Mutations in a nanobody against a DUF2958 protein

The target is a DUF2958 domain-containing protein from Flavobacteriaceae: MKLINDELTKRFKEVGRQNKNPLVIAKFFDPAGSATWYATEYDGETNICFGYVTGLAFDEWGSFSITELEAIKRPFGLTIERDIHFKEIPFNTLMNTNF

The starting nanobody, numbered sequentially rather than by an antibody scheme, is: QVQLVESGGGLVQAGGSLRLSCAASGRTSDIDVIGWFRQAPGKEREIVGAIYLLFDRPYYADSVRGRVTISRDYAQNTVYLQMNSLKPEDTAVYYCAARTKVFAGSIRDPSNYDYWGQGTQVTVSS

Structure prediction before any mutation:
């Protein structure tokens, strides 16, 4: 699945660089596991996001490659997916509703 | 194919400040993270802080939060660790390290770093 479309690329560009309590613009998840990627910034030249990652060894901020996420193969032909129902939300607000 | 050289270590009195430098050379465009680690005698290496170079986003370990700042000189390919309010407990060899693989796990884990400097001694006297 293509995780970042032209509309998202435009939206990441409009929001730009963020600071405290950043807007979470997109959510990607592993449908066969617990990993979730909450993206706040995106660099279109490298296809790399900055965001908050949960459901791996640590819940932490970091860089992650969209190219690498799109290449992940899971059981039964599953791949990493974009949550198409996700609405932009400030990170601290997201934390209060999910953490 | 990345070389890292630390400098700026030395002896300082408690309450003092010190700025460490990490000069990077070689294939520096492949670096995702520059991390600062320290190792006191008889202890394991622990992260002090790091910076995600593409996004200019720093991370600081809880043990030093509020006392250190990471900054960069893009022209010289150098990352700085400014340490203030130094304590005898900060005495250690300080290393800079480079991670070249995005999606390689936690920035806290030394095994996720591909290149290491030689280390610079920081000694904080009472």
């Amino acid at each position: 699945m293509k995780l970042i479309n032209d509309e998202l690329t435009k939206r990441f560009k409009e929001v730009g660089r963020q600071n405290k309590n950043p807007l979470v613009i997109a959510k990607f998840f592993d449908p066969a596991g617990s990993a979730t990627w909450y993206a706040t910034e995106y660099d279109g030249e490298t296809n790399i996001c900055f965001g908050y990652v949960t459901g791996l060894a640590f819940d932490e901020w970091g860089s992650f490659s969209i190219t690498e996420l799109e290449a992940i193969k899971r059981p039964f032909g599953l791949t990493i997916e974009r949550d198409i129902h996700f609405k932009e939300i400030p990170f601290n607000t997201l934390m209060n509703t999910n953490f | 194919q990345v070389q890292l050289v630390e400098s700026g270590g030395g002896l300082v009195q408690a309450g003092g400040s010190l700025r460490l430098s990490c000069a990077a050379s070689g294939r520096t465009s492949d670096i995702d993270v520059i991390g600062w680690f320290r190792q006191a005698p008889g202890k394991e290496r622990e992260i002090v802080g790091a910076i995600y170079l593409l996004f200019d986003r720093p991370y600081y370990a809880d043990s030093v939060r509020g006392r250190v700042t990471i900054s960069r000189d893009y022209a010289q390919n150098t990352v700085y660790l400014q340490m203030n309010s130094l304590k005898p407990e900060d005495t250690a060899v300080y290393y800079c390290a480079a991670r070249t693989k995005v999606f390689a796990g936690s920035i806290r884990d030394p095994s996720n770093y591909d290149y290491w400097g030689q280390g610079t001694q920081v000694t904080v006297s009472s």

Nothing here has been assayed, and all structures and effects on binding are computed predictions.

Trial 1 mutates the binder's tyrosine 52 to valine, serine 106 to arginine and isoleucine 107 to glycine. Tyr52 rests on target Phe50, Gly62 and Ser63 and hydrogen-bonds to the Trp61 backbone. Ser106 touches target Phe58 and hydrogen-bonds to Glu60, which Ile107 grazes. Predicted affinity is much lower. No reliable binding arrangement emerges, perhaps because valine replaces neither the tyrosine's ring nor its hydroxyl.

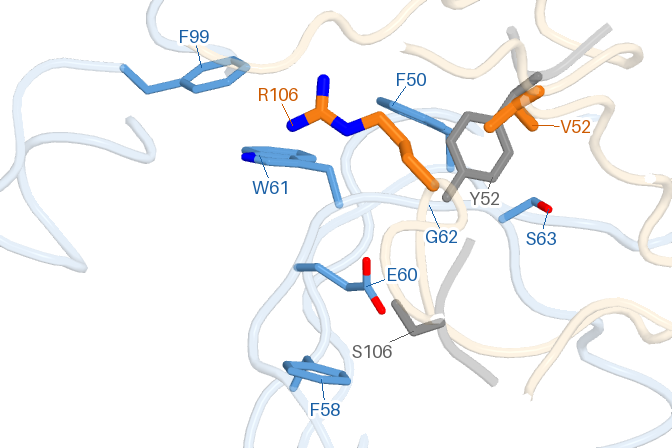
Tyrosine 52 to valine and serine 106 to arginine (old gray, new orange), with target Phe50, Phe58 and Glu60 in blue. The close-ups each come from a single predicted structure, whose polar contacts are dashed; a bond that most other predictions lack is treated as absent in the text.

Trial 2 changes aspartate 32 to methionine, phenylalanine 55 to tyrosine and phenylalanine 103 to asparagine. Asp32 brushes target Ser63, Phe55 lies against target Glu41, Ile48, Cys49 and Phe50, and Phe103 meets target Trp37, Leu69 and Ile72. The set is expected to hurt badly. The binder's placement becomes uncertain, possibly because polar groups enter two largely hydrophobic contacts.

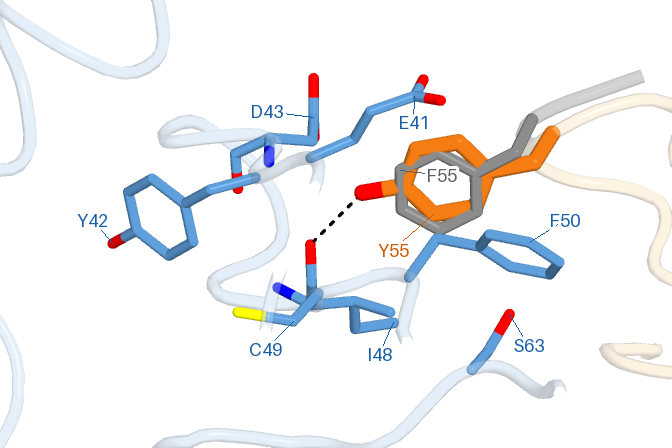
Phenylalanine 55 to tyrosine, near target Glu41, Ile48 and Phe50.

Trial 3 changes valine 102 to proline, phenylalanine 103 to leucine and alanine 104 to leucine, all in CDR3. Val102 contacts target Ser63, Phe64 and Ser65, Phe103 has its hydrophobic patch, and Ala104 has no steady partner. Predicted affinity is higher, and all three mutations carry forward. Pro102 sits against target Ile48 and Phe64, Leu103 grazes target Ser63, and Leu104 lightly touches the patch Phe103 has left. Proline may stiffen the loop in a useful shape, though its share cannot be separated.

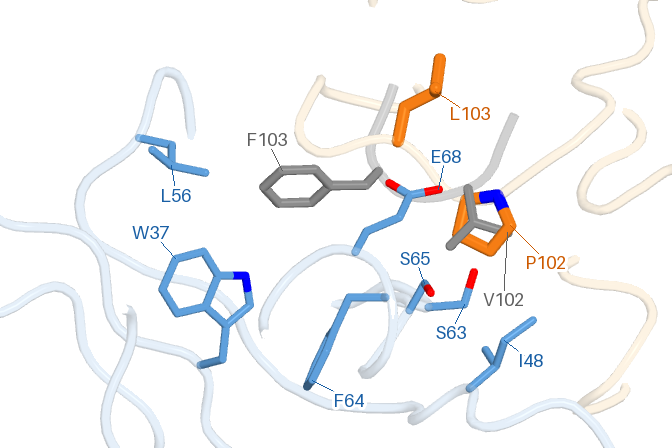
Valine 102 to proline and phenylalanine 103 to leucine, near target Ile48, Ser63 and Phe64.

Trial 4 takes phenylalanine 55 to glutamate, aspartate 56 to glutamate and glycine 105 to methionine. Phe55 covers the target's Ile48 and Phe50 patch, both it and Asp56 have backbone hydrogen bonds with target Arg17, and Gly105 has no lasting contact. This is predicted to destabilize the complex severely. No dependable structure results, and a plausible cause is negative charge placed beside target Glu41.

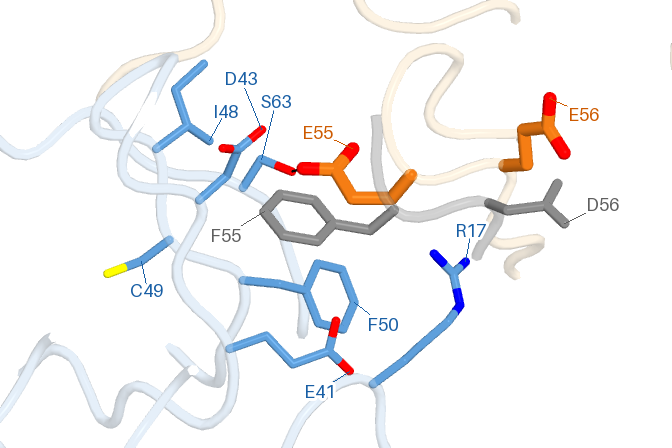
Phenylalanine 55 and aspartate 56 each to glutamate, near target Arg17, Glu41 and Phe50.

Trial 5 changes phenylalanine 55 to isoleucine, on that same patch, with serine 106 to aspartate and arginine 108 to methionine. Ser106 hydrogen-bonds to target Glu60, and Arg108 forms a salt bridge with it. Predicted affinity is far lower. The contacts are unresolved, but losing the ring and bringing an acid toward Glu60 could both contribute.

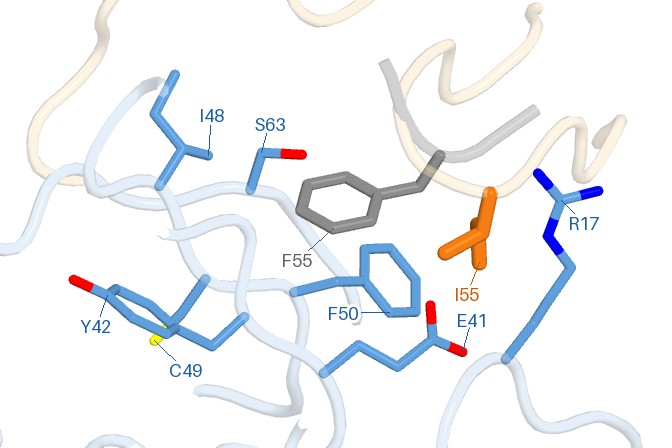
Phenylalanine 55 to isoleucine, near target Ile48, Cys49 and Phe50.

Trial 6 mutates tyrosine 52 to glutamate and serine 106 to tyrosine, replacing the hydrogen-bond partners of target Trp61 and Glu60. The pair is expected to hurt. Glu52 bonds to target Ser63, and Tyr106 to the target backbone at Ala57 and Phe58. These gains apparently fail to repay the lost contacts with Phe50 and Trp61 and a lost bond from binder Asp32 to Ser63.

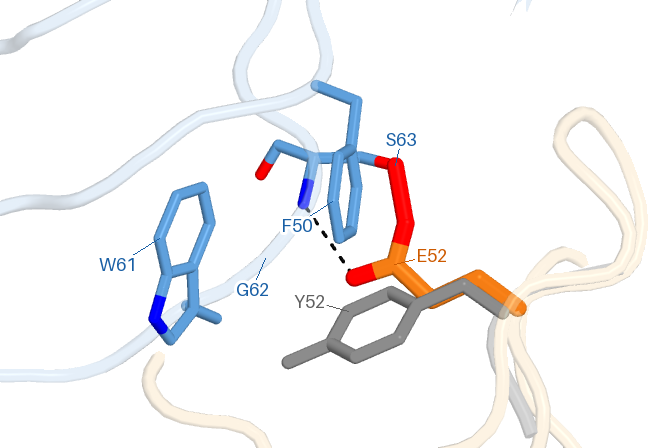
Tyrosine 52 to glutamate, near target Phe50, Trp61 and Ser63.

Trial 7 changes leucine 104 to isoleucine and arginine 108 to leucine. Leu104 skims target Trp37, Leu56, Leu69 and Ile72, while Arg108 lies on target Phe58 and pairs with Glu60. The mutations are predicted to stabilize the complex, giving the best design so far. Ile104 grazes target Glu68 and Leu108 has no steady contact, but Leu103 now settles onto target Ile48 and Phe64 and gains a backbone hydrogen bond with Glu68. Better seating of the loop may outweigh the lost salt bridge.

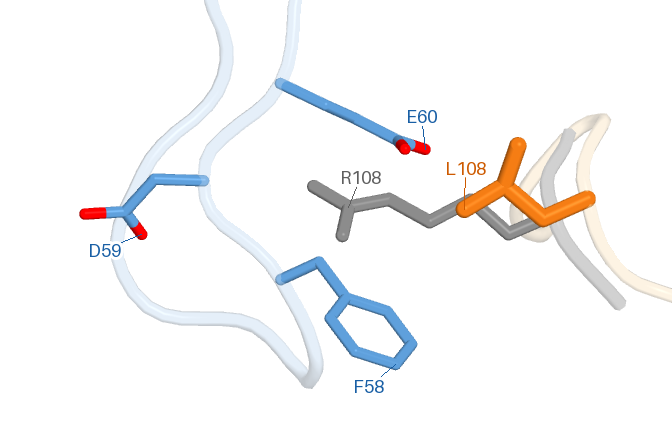
Arginine 108 to leucine, near target Phe58, Asp59 and Glu60.

Trial 8 takes phenylalanine 55 to methionine and isoleucine 104 to asparagine. Phe55 contacts target Glu41 and Ile48 through Phe50, while Ile104 just reaches target Glu68. Predicted affinity is much lower. The binder has no convincing placement, perhaps because flexible methionine is a poor substitute for a flat ring.

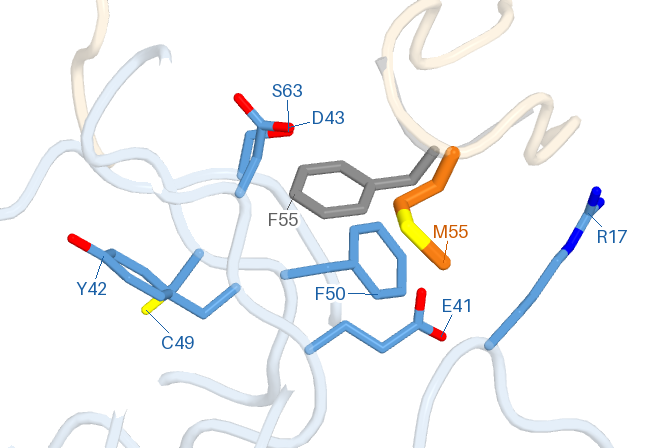
Phenylalanine 55 to methionine, overlaid on the earlier pose near target Glu41 and Phe50.

Trial 9 changes phenylalanine 55 to leucine and glycine 105 to phenylalanine. Phe55 occupies the same patch, and Gly105 brushes target Glu60. A large destabilization is predicted. With no trustworthy structure, either the missing ring at 55 or crowding at 105 could be responsible.

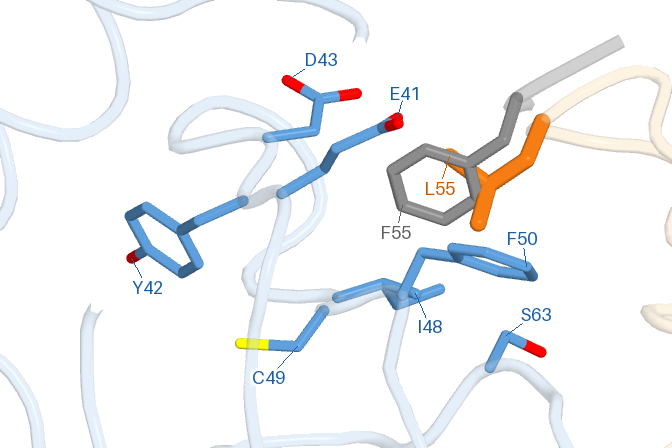
Phenylalanine 55 to leucine, near target Glu41, Ile48 and Phe50.

Trial 10 mutates tyrosine 52 to leucine, arginine 57 to lysine and isoleucine 104 to leucine. Tyr52 bonds to target Trp61 and Ile104 grazes target Glu68. Arg57 pairs with target Glu41, rests on Phe50 and bonds to the Gln18 backbone. The combination is expected to hurt greatly. Lys57 keeps those three contacts and Leu104 returns to its earlier patch, while Leu52 keeps its packing but loses the Trp61 bond. That loss may matter, though the contacts hardly explain so large a drop.

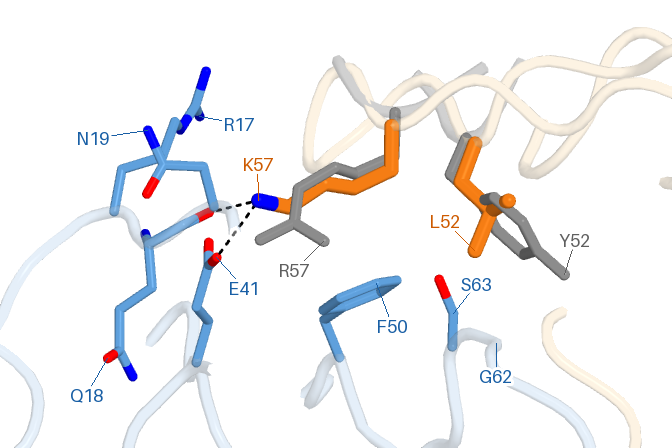
Arginine 57 to lysine and tyrosine 52 to leucine, near target Gln18, Glu41 and Phe50.

Trial 11 changes tyrosine 52 to phenylalanine and leucine 103 to phenylalanine. Tyr52 bonds to target Trp61, and Leu103 fits against target Ile48, Phe64 and Ser65. Predicted affinity is lower. Phe52 keeps the ring contacts without the hydrogen bond, and Phe103 only skims target Ser63 and Glu68, so both mutations may cost something.

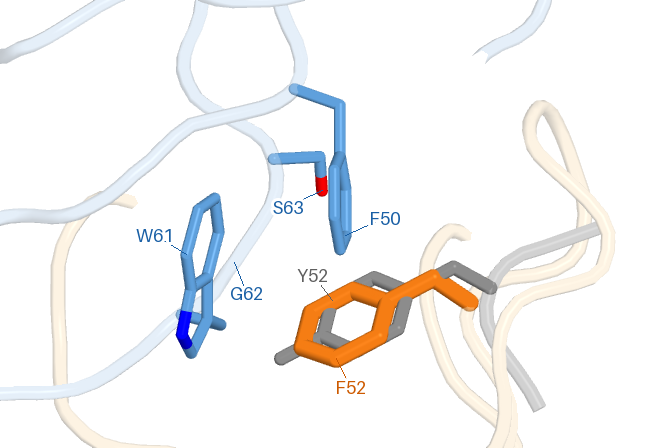
Tyrosine 52 to phenylalanine, near target Phe50 and Trp61.

Trial 12 takes tyrosine 52 to arginine and serine 106 to lysine, again replacing the partners of target Trp61 and Glu60. This is predicted to destabilize the complex strongly. No clear binding mode appears, suggesting that positive charge cannot replace a close fit, even near an acidic residue.

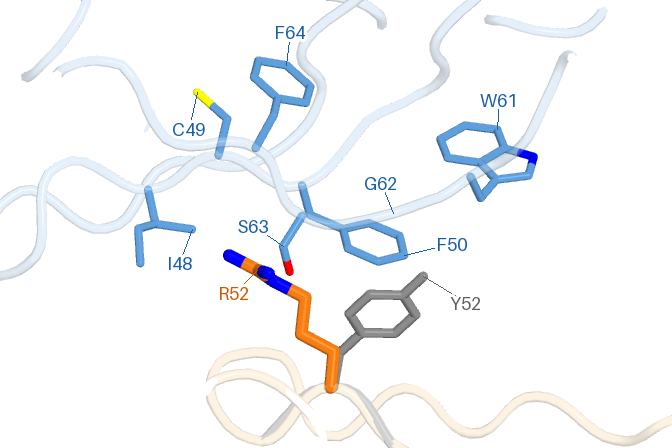
Tyrosine 52 to arginine, overlaid on the earlier pose near target Phe50 and Trp61.

Trial 13 changes phenylalanine 55 to tyrosine and arginine 57 to methionine. Both old residues touch target Glu41 and Phe50. Predicted affinity is far lower. The new contacts are uncertain, but the added hydroxyl may lack room, and methionine cannot form the Glu41 salt bridge.

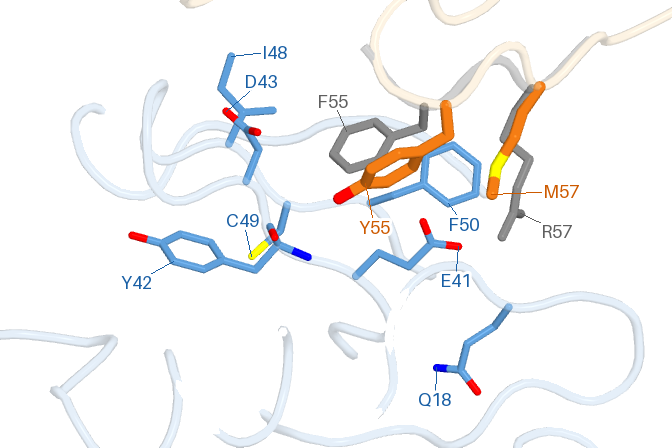
Phenylalanine 55 to tyrosine and arginine 57 to methionine, overlaid on the earlier pose near target Glu41 and Phe50.

Trial 14 mutates leucine 54 to tyrosine, aspartate 56 to glutamine and glycine 105 to alanine. Leu54 lies against target Asp43, Thr46 and Ile48, Asp56 pairs with target Arg17, and Gly105 brushes target Glu60. These are expected to hurt substantially. The binder cannot be placed reliably, possibly owing to extra bulk at 54 and lost charge at 56.

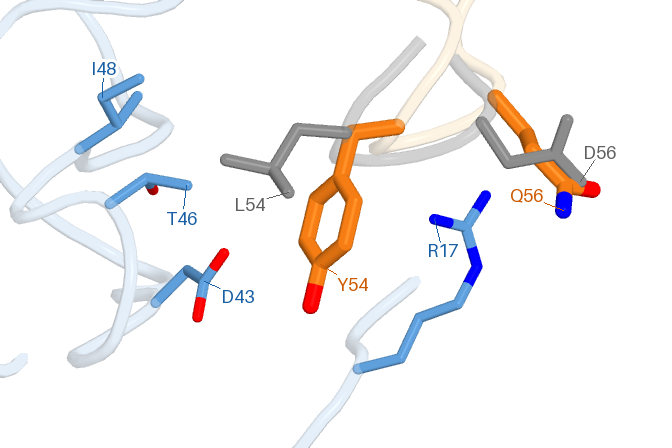
Leucine 54 to tyrosine and aspartate 56 to glutamine, near target Arg17, Asp43 and Ile48.

Trial 15 changes lysine 101 to arginine and leucine 108 back to arginine. Lys101 lightly touches target Ile48 and Glu68, and Leu108 has no steady partner. Predicted affinity is higher, making this the best design so far. Arg101 forms a salt bridge with target Glu68, and Arg108 regains target Phe58 and Glu60. Pairing both glutamates probably helps, although neither mutation is tested alone.

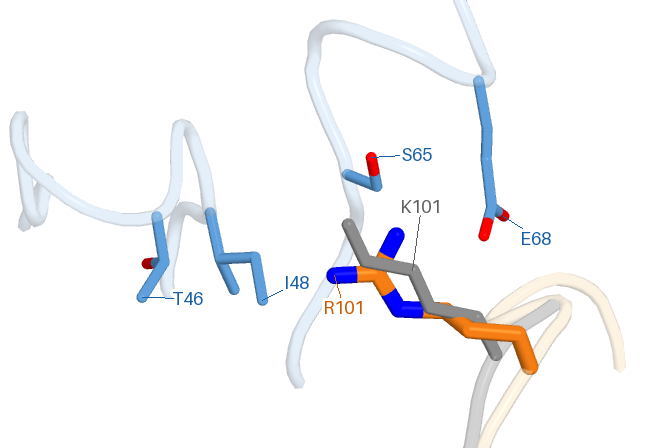
Lysine 101 to arginine, near target Ile48 and Glu68.

Trial 16 takes isoleucine 31 to threonine, leucine 103 to phenylalanine and isoleucine 104 to alanine. Ile31 has no stable contact, Leu103 meets target Ile48, Phe64, Ser65 and Glu68, and Ile104 grazes that glutamate. The set is predicted to destabilize the complex greatly. Thr31 and Ala104 have no steady partners, while Phe103 shifts to target Val53, Leu56 and Phe64 and bonds backbone to backbone with Ser63. The loop seems to adopt a less favorable position.

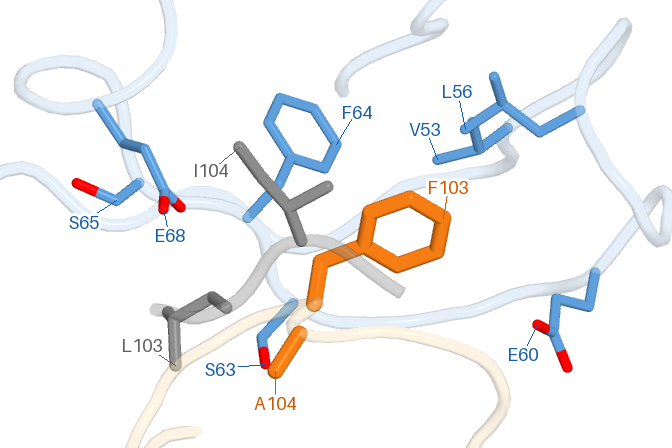
Leucine 103 to phenylalanine and isoleucine 104 to alanine, near target Val53, Leu56 and Phe64.

Trial 17 changes aspartate 32 to tyrosine and arginine 101 to tyrosine. Asp32 hydrogen-bonds to target Ser63, and Arg101 pairs with target Glu68. Predicted affinity is much lower. Tyr32 reaches target Ile48, Tyr101 finds no steady contact, and binder Leu103 loses most of its packing. The two polar links may help hold that leucine in place.

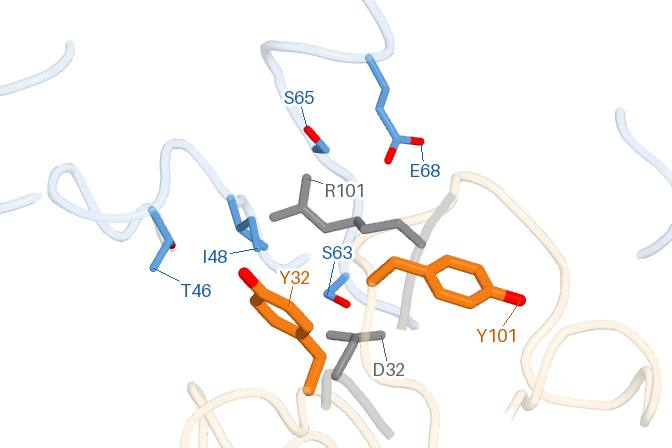
Aspartate 32 and arginine 101 each to tyrosine, near target Ile48, Ser63 and Glu68.

Trial 18 mutates arginine 101 to valine and arginine 108 to glutamine, replacing the partners of target Glu68 and Glu60. This is expected to hurt severely. Both salt bridges give way to glancing contacts, and binder Leu103 leaves target Phe64 and Ser65, which suggests that the charges also help position the loop.

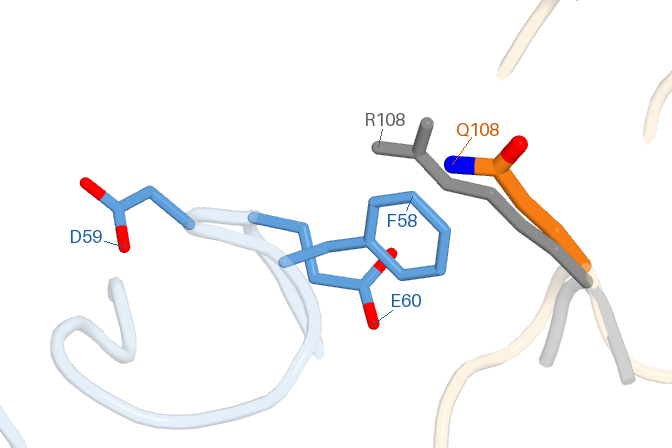
Arginine 108 to glutamine, near target Phe58 and Glu60.

The best design overall comes from trial 15, with predicted affinity far higher than at the start. Its new residues are Arg101, Pro102, Leu103 and Ile104: QVQLVESGGGLVQAGGSLRLSCAASGRTSDIDVIGWFRQAPGKEREIVGAIYLLFDRPYYADSVRGRVTISRDYAQNTVYLQMNSLKPEDTAVYYCAARTRPLIGSIRDPSNYDYWGQGTQVTVSS

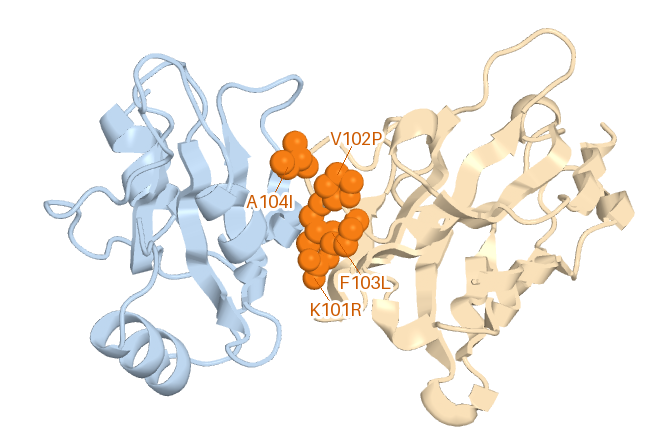
The final complex, with the target pale blue, the binder pale orange and side chains that differ from the start as orange spheres.

The predictions favor keeping the binder's CDR2 intact. That means tyrosine at 52 to cover target Phe50 and bond to Trp61, and phenylalanine at 55 against target Ile48, Cys49 and Phe50. Around them, Leu54 meets target Ile48, Asp56 target Arg17, and Arg57 target Glu41, while Asp32 in CDR1 bonds to target Ser63. Every design replacing Tyr52 or Phe55 has lower predicted affinity, though each also carries other mutations.

In CDR3, the predictions favor Pro102 and Ile104 flanking a Leu103 seated on target Ile48 and Phe64, a small hydrogen-bonding Ser106, and arginines at 101 and 108 facing target Glu68 and Glu60. Position 108 appears more forgiving, since one improved design has leucine there. The predictions argue against altering the CDR2 aromatics, returning phenylalanine to 103, or removing both CDR3 salt bridges together.